User: The target is the PH domain of human Src kinase-associated phosphoprotein 1: NVIKQGYLEKKSKDHSFFGSEWQKRWCVVSRGLFYYYANEKSKQPKGTFLIKGYGVRMAPHLRRDSKKESCFELTSQDRRSYEFTATSPAEARDWVDQISFLLK

The starting nanobody, numbered sequentially along its chain, is: QWQLVESGGGLVQAGGSLRLSCTASGFTIDGRLTAWYRQTAGNEREWVAFILNEDNLEYAKSVKGRFTISRDNAKNTVYLQMNSLKPEDTAVYYCATWRLTPSGGNTEHWGQGTPVTVSS

Backbone model:
């Protein structure tokens, strides 16, 4: 039922004056939903979205530091984008591959 | 015993309004993701809207600005207010819920559907 789960840094939209902020989130993809929590013990998710209608890709442009190769994003023409940094480039590619497979 | 029951469907003229209700019994709707889908004959179910809470809700492009999803925890009910209805909104409307957990466990439940017909 769970396609993939784990900690990611998720880019926040709440700090537009200071630029984007990366926040640690426990992320889960299950049953066509992507949802995330402050941590894996949280009772309530901080947010969720349906992955259908999104594209997913590696996104090295999101950072200028050594973590740029660990970044990926989900984008849509009519919904907000979601930006993530994984724990490694290989982990980022796995997130992208797993979500890409669900979207086909 | 878990039940999820839709109501409020019917026949309405284009430009009219309907309010659909999705009432849960045997479990609490608060803390669950609840979504409305619709289906026409021969097609896959189409997502319409979801609500997790007041700060996390979303609409399909085709209904945004016309439909409003809301939840009344005291009545254990999720509503879909459908305004400015069009013939292309004609479908059987289903509600569904999911318990989202950090482990990815899922207690998915679907209602039986409520038909909506919008005449031109």

Advisor: All structures and mutation effects here are inferred from computational predictions rather than measured.

User: Is the p.Thr101Ser/p.Asn106Leu variant predicted to improve on the starting design?

Advisor: No, it is predicted to be a large step backward. In the starting binder's CDR3, the Thr101 backbone hydrogen-bonds to target Tyr35 and Tyr37, while Asn106 grazes target Arg31. The variant cannot be placed reliably on the target, and neither mutation can be blamed alone. The start remains the running best.

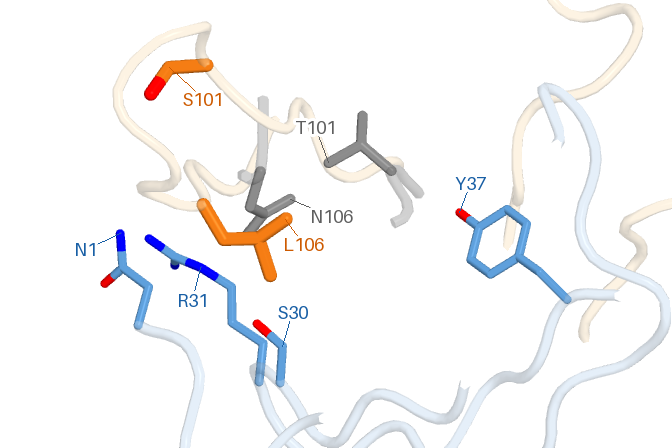
The p.Thr101Ser/p.Asn106Leu variant is laid onto the earlier pose, with old side chains gray, new ones orange, and target Asn1, Ser30, Arg31 and Tyr37 blue. Dashes in these pictures mark polar contacts in a single prediction; some don't hold up in repeat predictions, and the text doesn't count them.

User: Is predicted binding preserved in the p.Gly105Tyr variant?

Advisor: No, predicted binding is reduced. Gly105 in CDR3 brushes target Tyr35, whereas the tyrosine finds no lasting partner. Binder Leu100 and Pro102 gain packing, but backbone hydrogen bonds disappear from binder Thr101 to target Tyr35 and Tyr37, and from binder Gly104 to target Ser30. In this sequence, replacing the flexible glycine may pull the loop out of alignment.

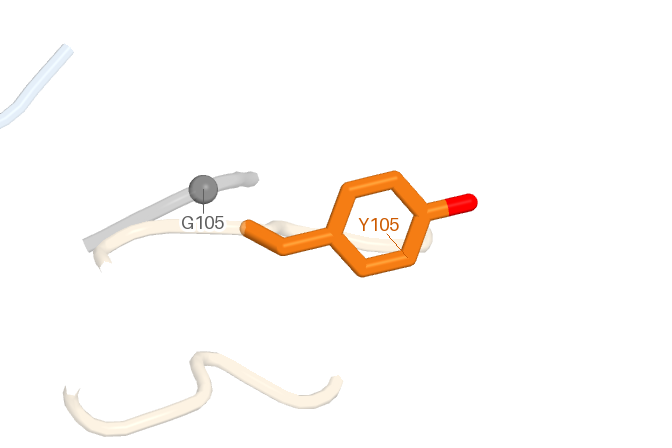
The p.Gly105Tyr mutation is shown with no target residue close enough to draw.

User: Does p.Leu100Ile hurt binding?

Advisor: Yes, it is predicted to hurt badly. Leu100 in CDR3 rests against target Tyr35 and Pro45, and its backbone hydrogen-bonds to target Tyr37. With isoleucine, no dependable pose emerges. Both residues are hydrophobic and equal in size, so branching next to the backbone probably fits this spot poorly.

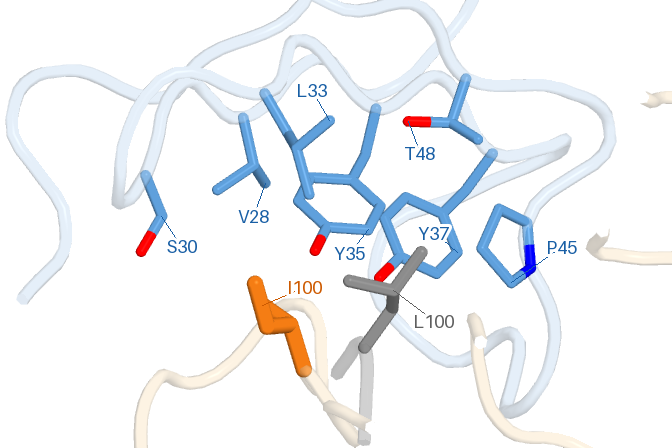
The p.Leu100Ile mutation is shown among target residues including Leu33, Tyr35, Tyr37 and Pro45.

User: Is the p.Thr101Leu variant worse at binding than the running best?

Advisor: No, they are predicted to be comparable. Leucine keeps the backbone hydrogen bonds that threonine makes to target Tyr35 and Tyr37. Working through the main chain may give this position some freedom in its side chain. The mutation is not carried forward.

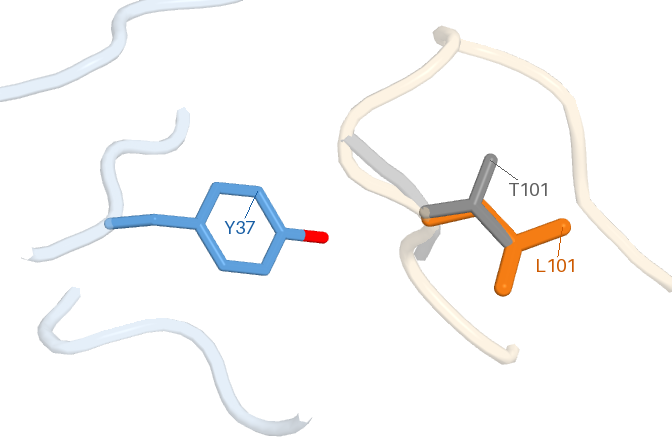
The p.Thr101Leu mutation is shown beside target Tyr37.

User: Claim: the p.Arg32Leu variant is a better binder than the running best. Agree or disagree?

Advisor: Agree, it is predicted to bind better, and it becomes the running best. Neither arginine nor leucine at this CDR1 position touches the target consistently, so the contacts do not explain the gain. An indirect effect on loop shape or charge is possible.

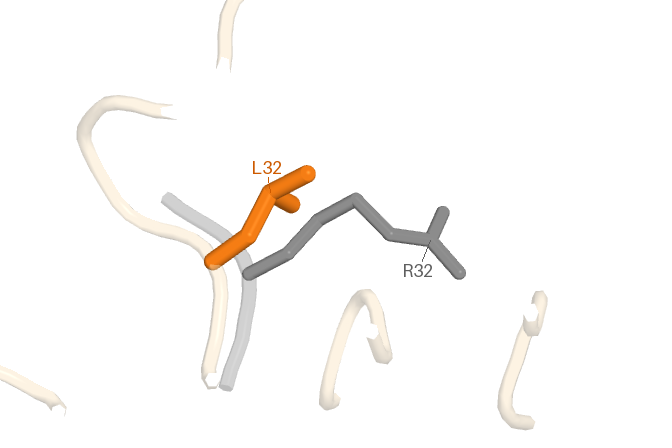
The p.Arg32Leu mutation is shown with no target residue near enough to draw.

User: Is the p.Phe50Met/p.Pro102Ser variant predicted to improve on the running best?

Advisor: No, the prediction is a large step backward. Phe50 in CDR2 lies against target Thr48, Phe49 and Leu50, of which methionine retains only Phe49. Pro102 in CDR3 packs against target Tyr37 and Glu40 and makes a backbone hydrogen bond to target Trp26, while serine holds no stable contact.

The binder shifts, its Trp47 meeting target Arg79 and its Glu58 hydrogen-bonding to target Tyr82, but its Leu100 and Thr101 lose their backbone bonds to the target. The broad aromatic ring, the rigid proline or both may help seat it.

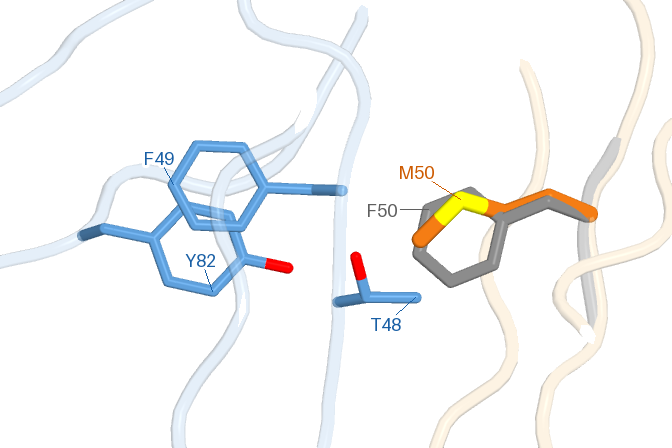
The p.Phe50Met mutation is shown with target Thr48, Phe49 and Tyr82, the old binder laid onto the new pose.

User: Is binding preserved in the p.Leu52Gln/p.Pro102Gln variant?

Advisor: No, predicted binding is sharply reduced. Leu52 in CDR2 covers target Pro45, Gly47 and Thr48, and binder Pro102 engages target Trp26, Tyr37 and Glu40. The variant has no trustworthy placement. Flexible, polar glutamine may be a poor substitute for compact nonpolar packing, though the two effects cannot be separated.

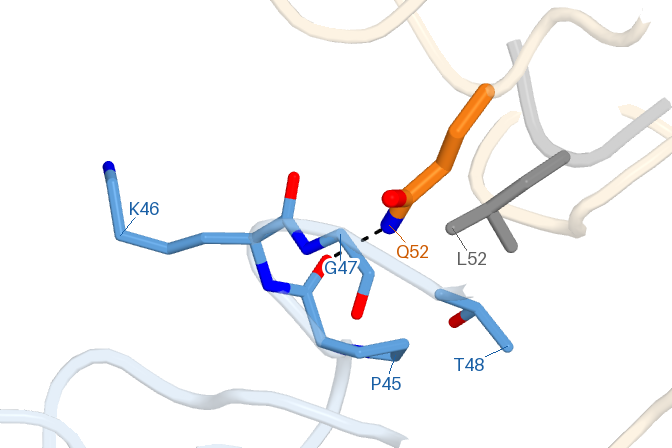
The p.Leu52Gln mutation is shown with target Pro45, Lys46, Gly47 and Thr48.

User: Does p.Trp98Ile/p.Thr101Arg hurt binding?

Advisor: No, it is predicted to help, and both CDR3 mutations join p.Arg32Leu in the running best. Binder Trp98 has no persistent target contact, while isoleucine lightly touches target Leu33. Binder Arg101 keeps the backbone hydrogen bonds to target Tyr35 and Tyr37. The loop may settle more comfortably, but these small contact changes say little about why, or about which mutation helps.

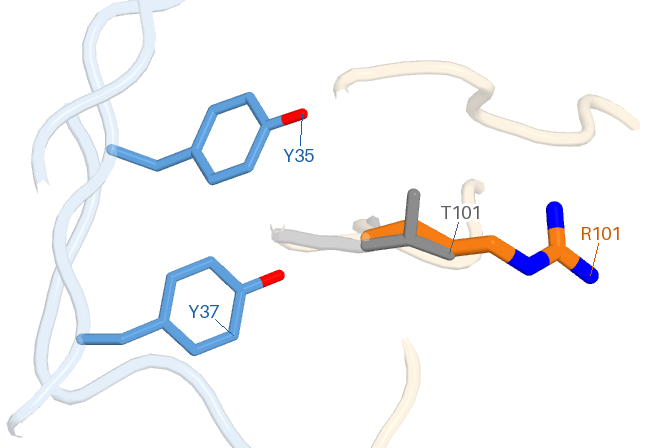
The p.Thr101Arg mutation is shown with target Tyr35 and Tyr37.

User: Is the p.Glu58Asp variant worse at binding than the running best?

Advisor: Yes, it is predicted to be far worse. Glu58 in CDR2 lies against target Arg79 and forms a salt bridge with it. Aspartate leaves the binder without a reliable pose. It keeps the charge but is one methylene shorter, which suggests that reach matters here.

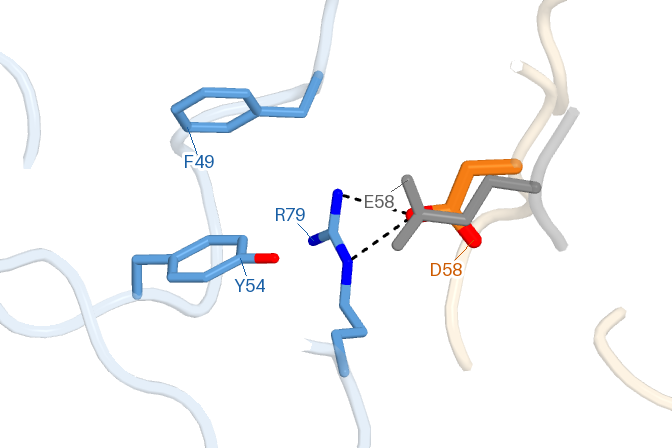
The p.Glu58Asp mutation is shown with target Phe49, Tyr54 and Arg79.

User: Claim: p.Gly105Tyr, made on the current running best, gives a better binder. Agree or disagree?

Advisor: Agree, modelled binding improves, and the mutation is carried forward. Here binder Gly105 has no steady partner, whereas tyrosine packs against target Ile3, plausibly adding useful hydrophobic contact. Binder Asn106 stops packing against target Tyr35, but the loop's backbone hydrogen bonds survive. The same mutation disrupts several of them in the starting design, so its value appears to depend on one or more of the changes at binder positions 32, 98 and 101.

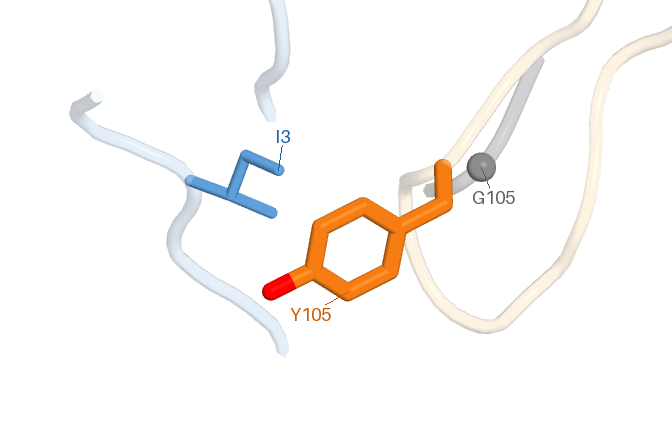
The p.Gly105Tyr mutation is shown with target Ile3.

User: Is the p.Leu57Lys/p.Asn106Pro variant predicted to improve on the running best?

Advisor: No, it is a predicted step backward. Position 57 in CDR2 makes no sustained target contact with either residue. In CDR3, proline trades the hydrogen bond from Asn106 to target Tyr35 for packing against target Ser30 and Arg31. Binder Glu58 gains contact with target Phe49, but backbone bonds are lost from binder Arg101 to target Tyr35 and from binder Gly104 to target Ser30. Proline may distort the loop, although the lysine could also contribute.

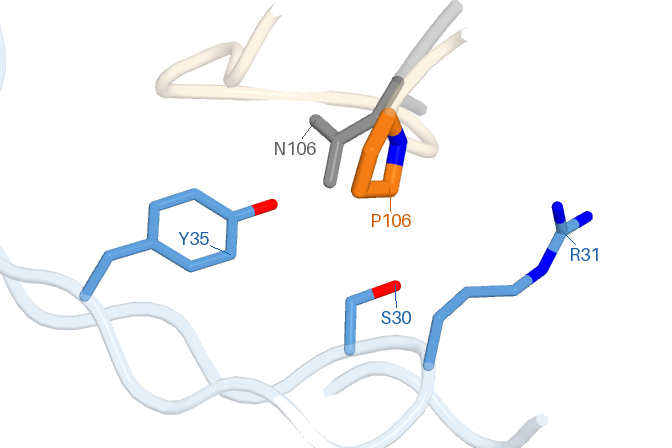
The p.Asn106Pro mutation is shown with target Ser30, Arg31 and Tyr35.

User: Is binding preserved in the p.Leu52Phe/p.Arg101Ser variant?

Advisor: No, expected binding falls steeply. In the running best, Leu52 fits against target Pro45, Gly47 and Thr48, and the Arg101 backbone bonds to target Tyr35 and Tyr37. The variant yields no convincing pose. Phenylalanine may be too bulky, or serine may loosen CDR3, but neither mutation is tested alone.

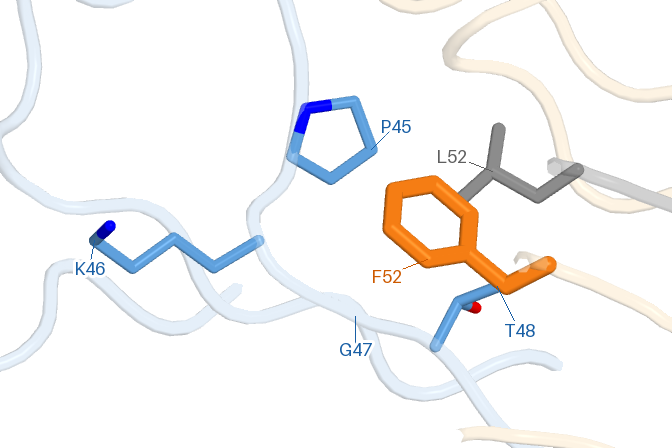
The p.Leu52Phe mutation is shown with target Pro45, Lys46, Gly47 and Thr48.

User: Does p.Gly31Asn hurt binding?

Advisor: Yes, it hurts predicted binding. Gly31 in CDR1 only skims target Gln44. Asparagine packs against that residue, but binder Tyr105 loses its contact with target Ile3. The added side chain may nudge the binder enough to cost it a more useful contact elsewhere.

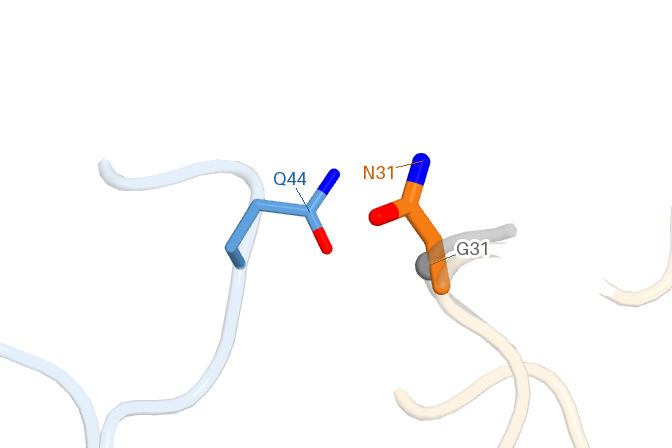
The p.Gly31Asn mutation is shown beside target Gln44.

User: Is the p.Leu100His variant worse at binding than the running best?

Advisor: Yes, far worse by prediction. Binder Leu100 nestles against target Tyr35 and Pro45 with its backbone bonded to target Tyr37, whereas the histidine variant cannot be positioned with confidence. A flat, polar ring probably suits this nonpolar contact poorly. Together with the isoleucine result, this points to a need for leucine's particular shape.

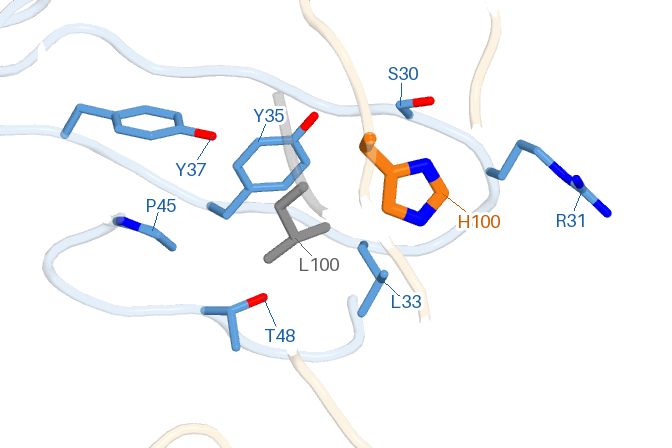
The p.Leu100His variant is laid onto the earlier pose, among target residues including Leu33, Tyr35, Tyr37 and Pro45.

User: Claim: the p.Gly31Ile/p.Gly104Ile variant is a better binder than the running best. Agree or disagree?

Advisor: Disagree; it is predicted to bind much worse. Binder Gly31 brushes target Gln44, and the backbone of Gly104 in CDR3 hydrogen-bonds to target Ser30. With both replaced, there is no reliable bound arrangement. Branched side chains could crowd the target or restrict backbone angles at either site.

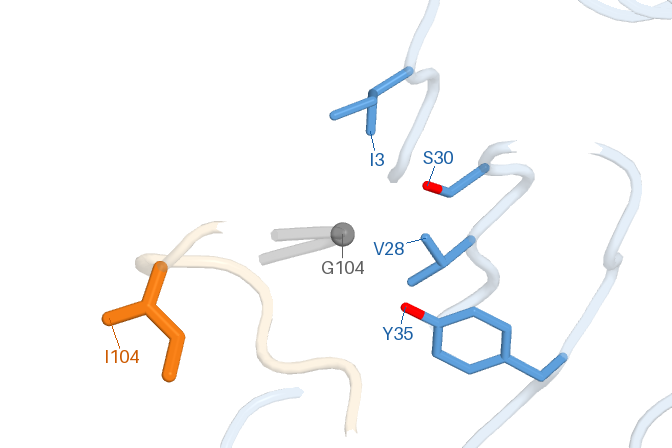
The p.Gly104Ile mutation is shown with target Ile3, Val28, Ser30 and Tyr35, the variant laid onto the earlier pose.

User: Is the p.Leu52Phe/p.Gly104Thr variant predicted to improve on the running best?

Advisor: No, it is predicted to be a major step backward. Binder Leu52 normally meets target Pro45, Gly47 and Thr48, and binder Gly104 bonds to target Ser30, but this variant's placement is too uncertain to assign contacts. Both mutations add bulk where the fit may be tight, and either could be responsible.

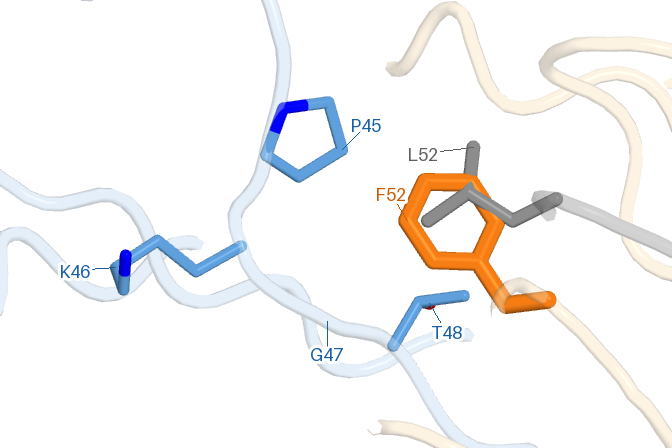
The p.Leu52Phe mutation in this variant is shown beside target Pro45, Lys46, Gly47 and Thr48.

User: Which design is best overall?

Advisor: It is p.Arg32Leu/p.Trp98Ile/p.Thr101Arg/p.Gly105Tyr, which has a confidently modelled interface and is predicted to bind far better than the start.

Its sequence is: QWQLVESGGGLVQAGGSLRLSCTASGFTIDGLLTAWYRQTAGNEREWVAFILNEDNLEYAKSVKGRFTISRDNAKNTVYLQMNSLKPEDTAVYYCATIRLRPSGYNTEHWGQGTPVTVSS

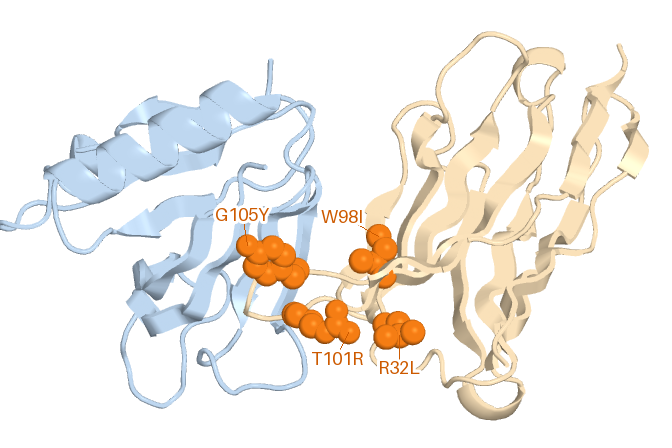
The whole final complex is shown with the target pale blue, the binder pale orange, and side chains that differ from the start as orange spheres.

User: What does this target want from a binder?

Advisor: The predictions favor a CDR3 whose backbone hydrogen-bonds to target Trp26, Ser30, Tyr35 and Tyr37, with leucine at binder position 100 against target Tyr35 and Pro45. Binder position 101 accepts threonine, leucine or arginine. Binder Asn106 hydrogen-bonds to target Tyr35, and Tyr105 reaches target Ile3 when the binder also carries Leu32, Ile98 and Arg101.

They also favor hydrophobic cover, with binder Trp47, Phe50 and Leu52 along the target stretch from Pro45 to Leu50, and binder Leu33 on target Leu33. Glutamates at binder positions 58 and 108 pair with target Arg79 and Arg31, respectively.

Single mutations argue against isoleucine or histidine at binder position 100, aspartate at 58 and asparagine at 31. Paired mutations suggest, less firmly, keeping the binder's Phe50, Leu52, Pro102, Gly104 and Asn106 and avoiding serine at 101. Throughout, the predictions disfavor new packing that comes at the expense of the CDR3 backbone hydrogen bonds.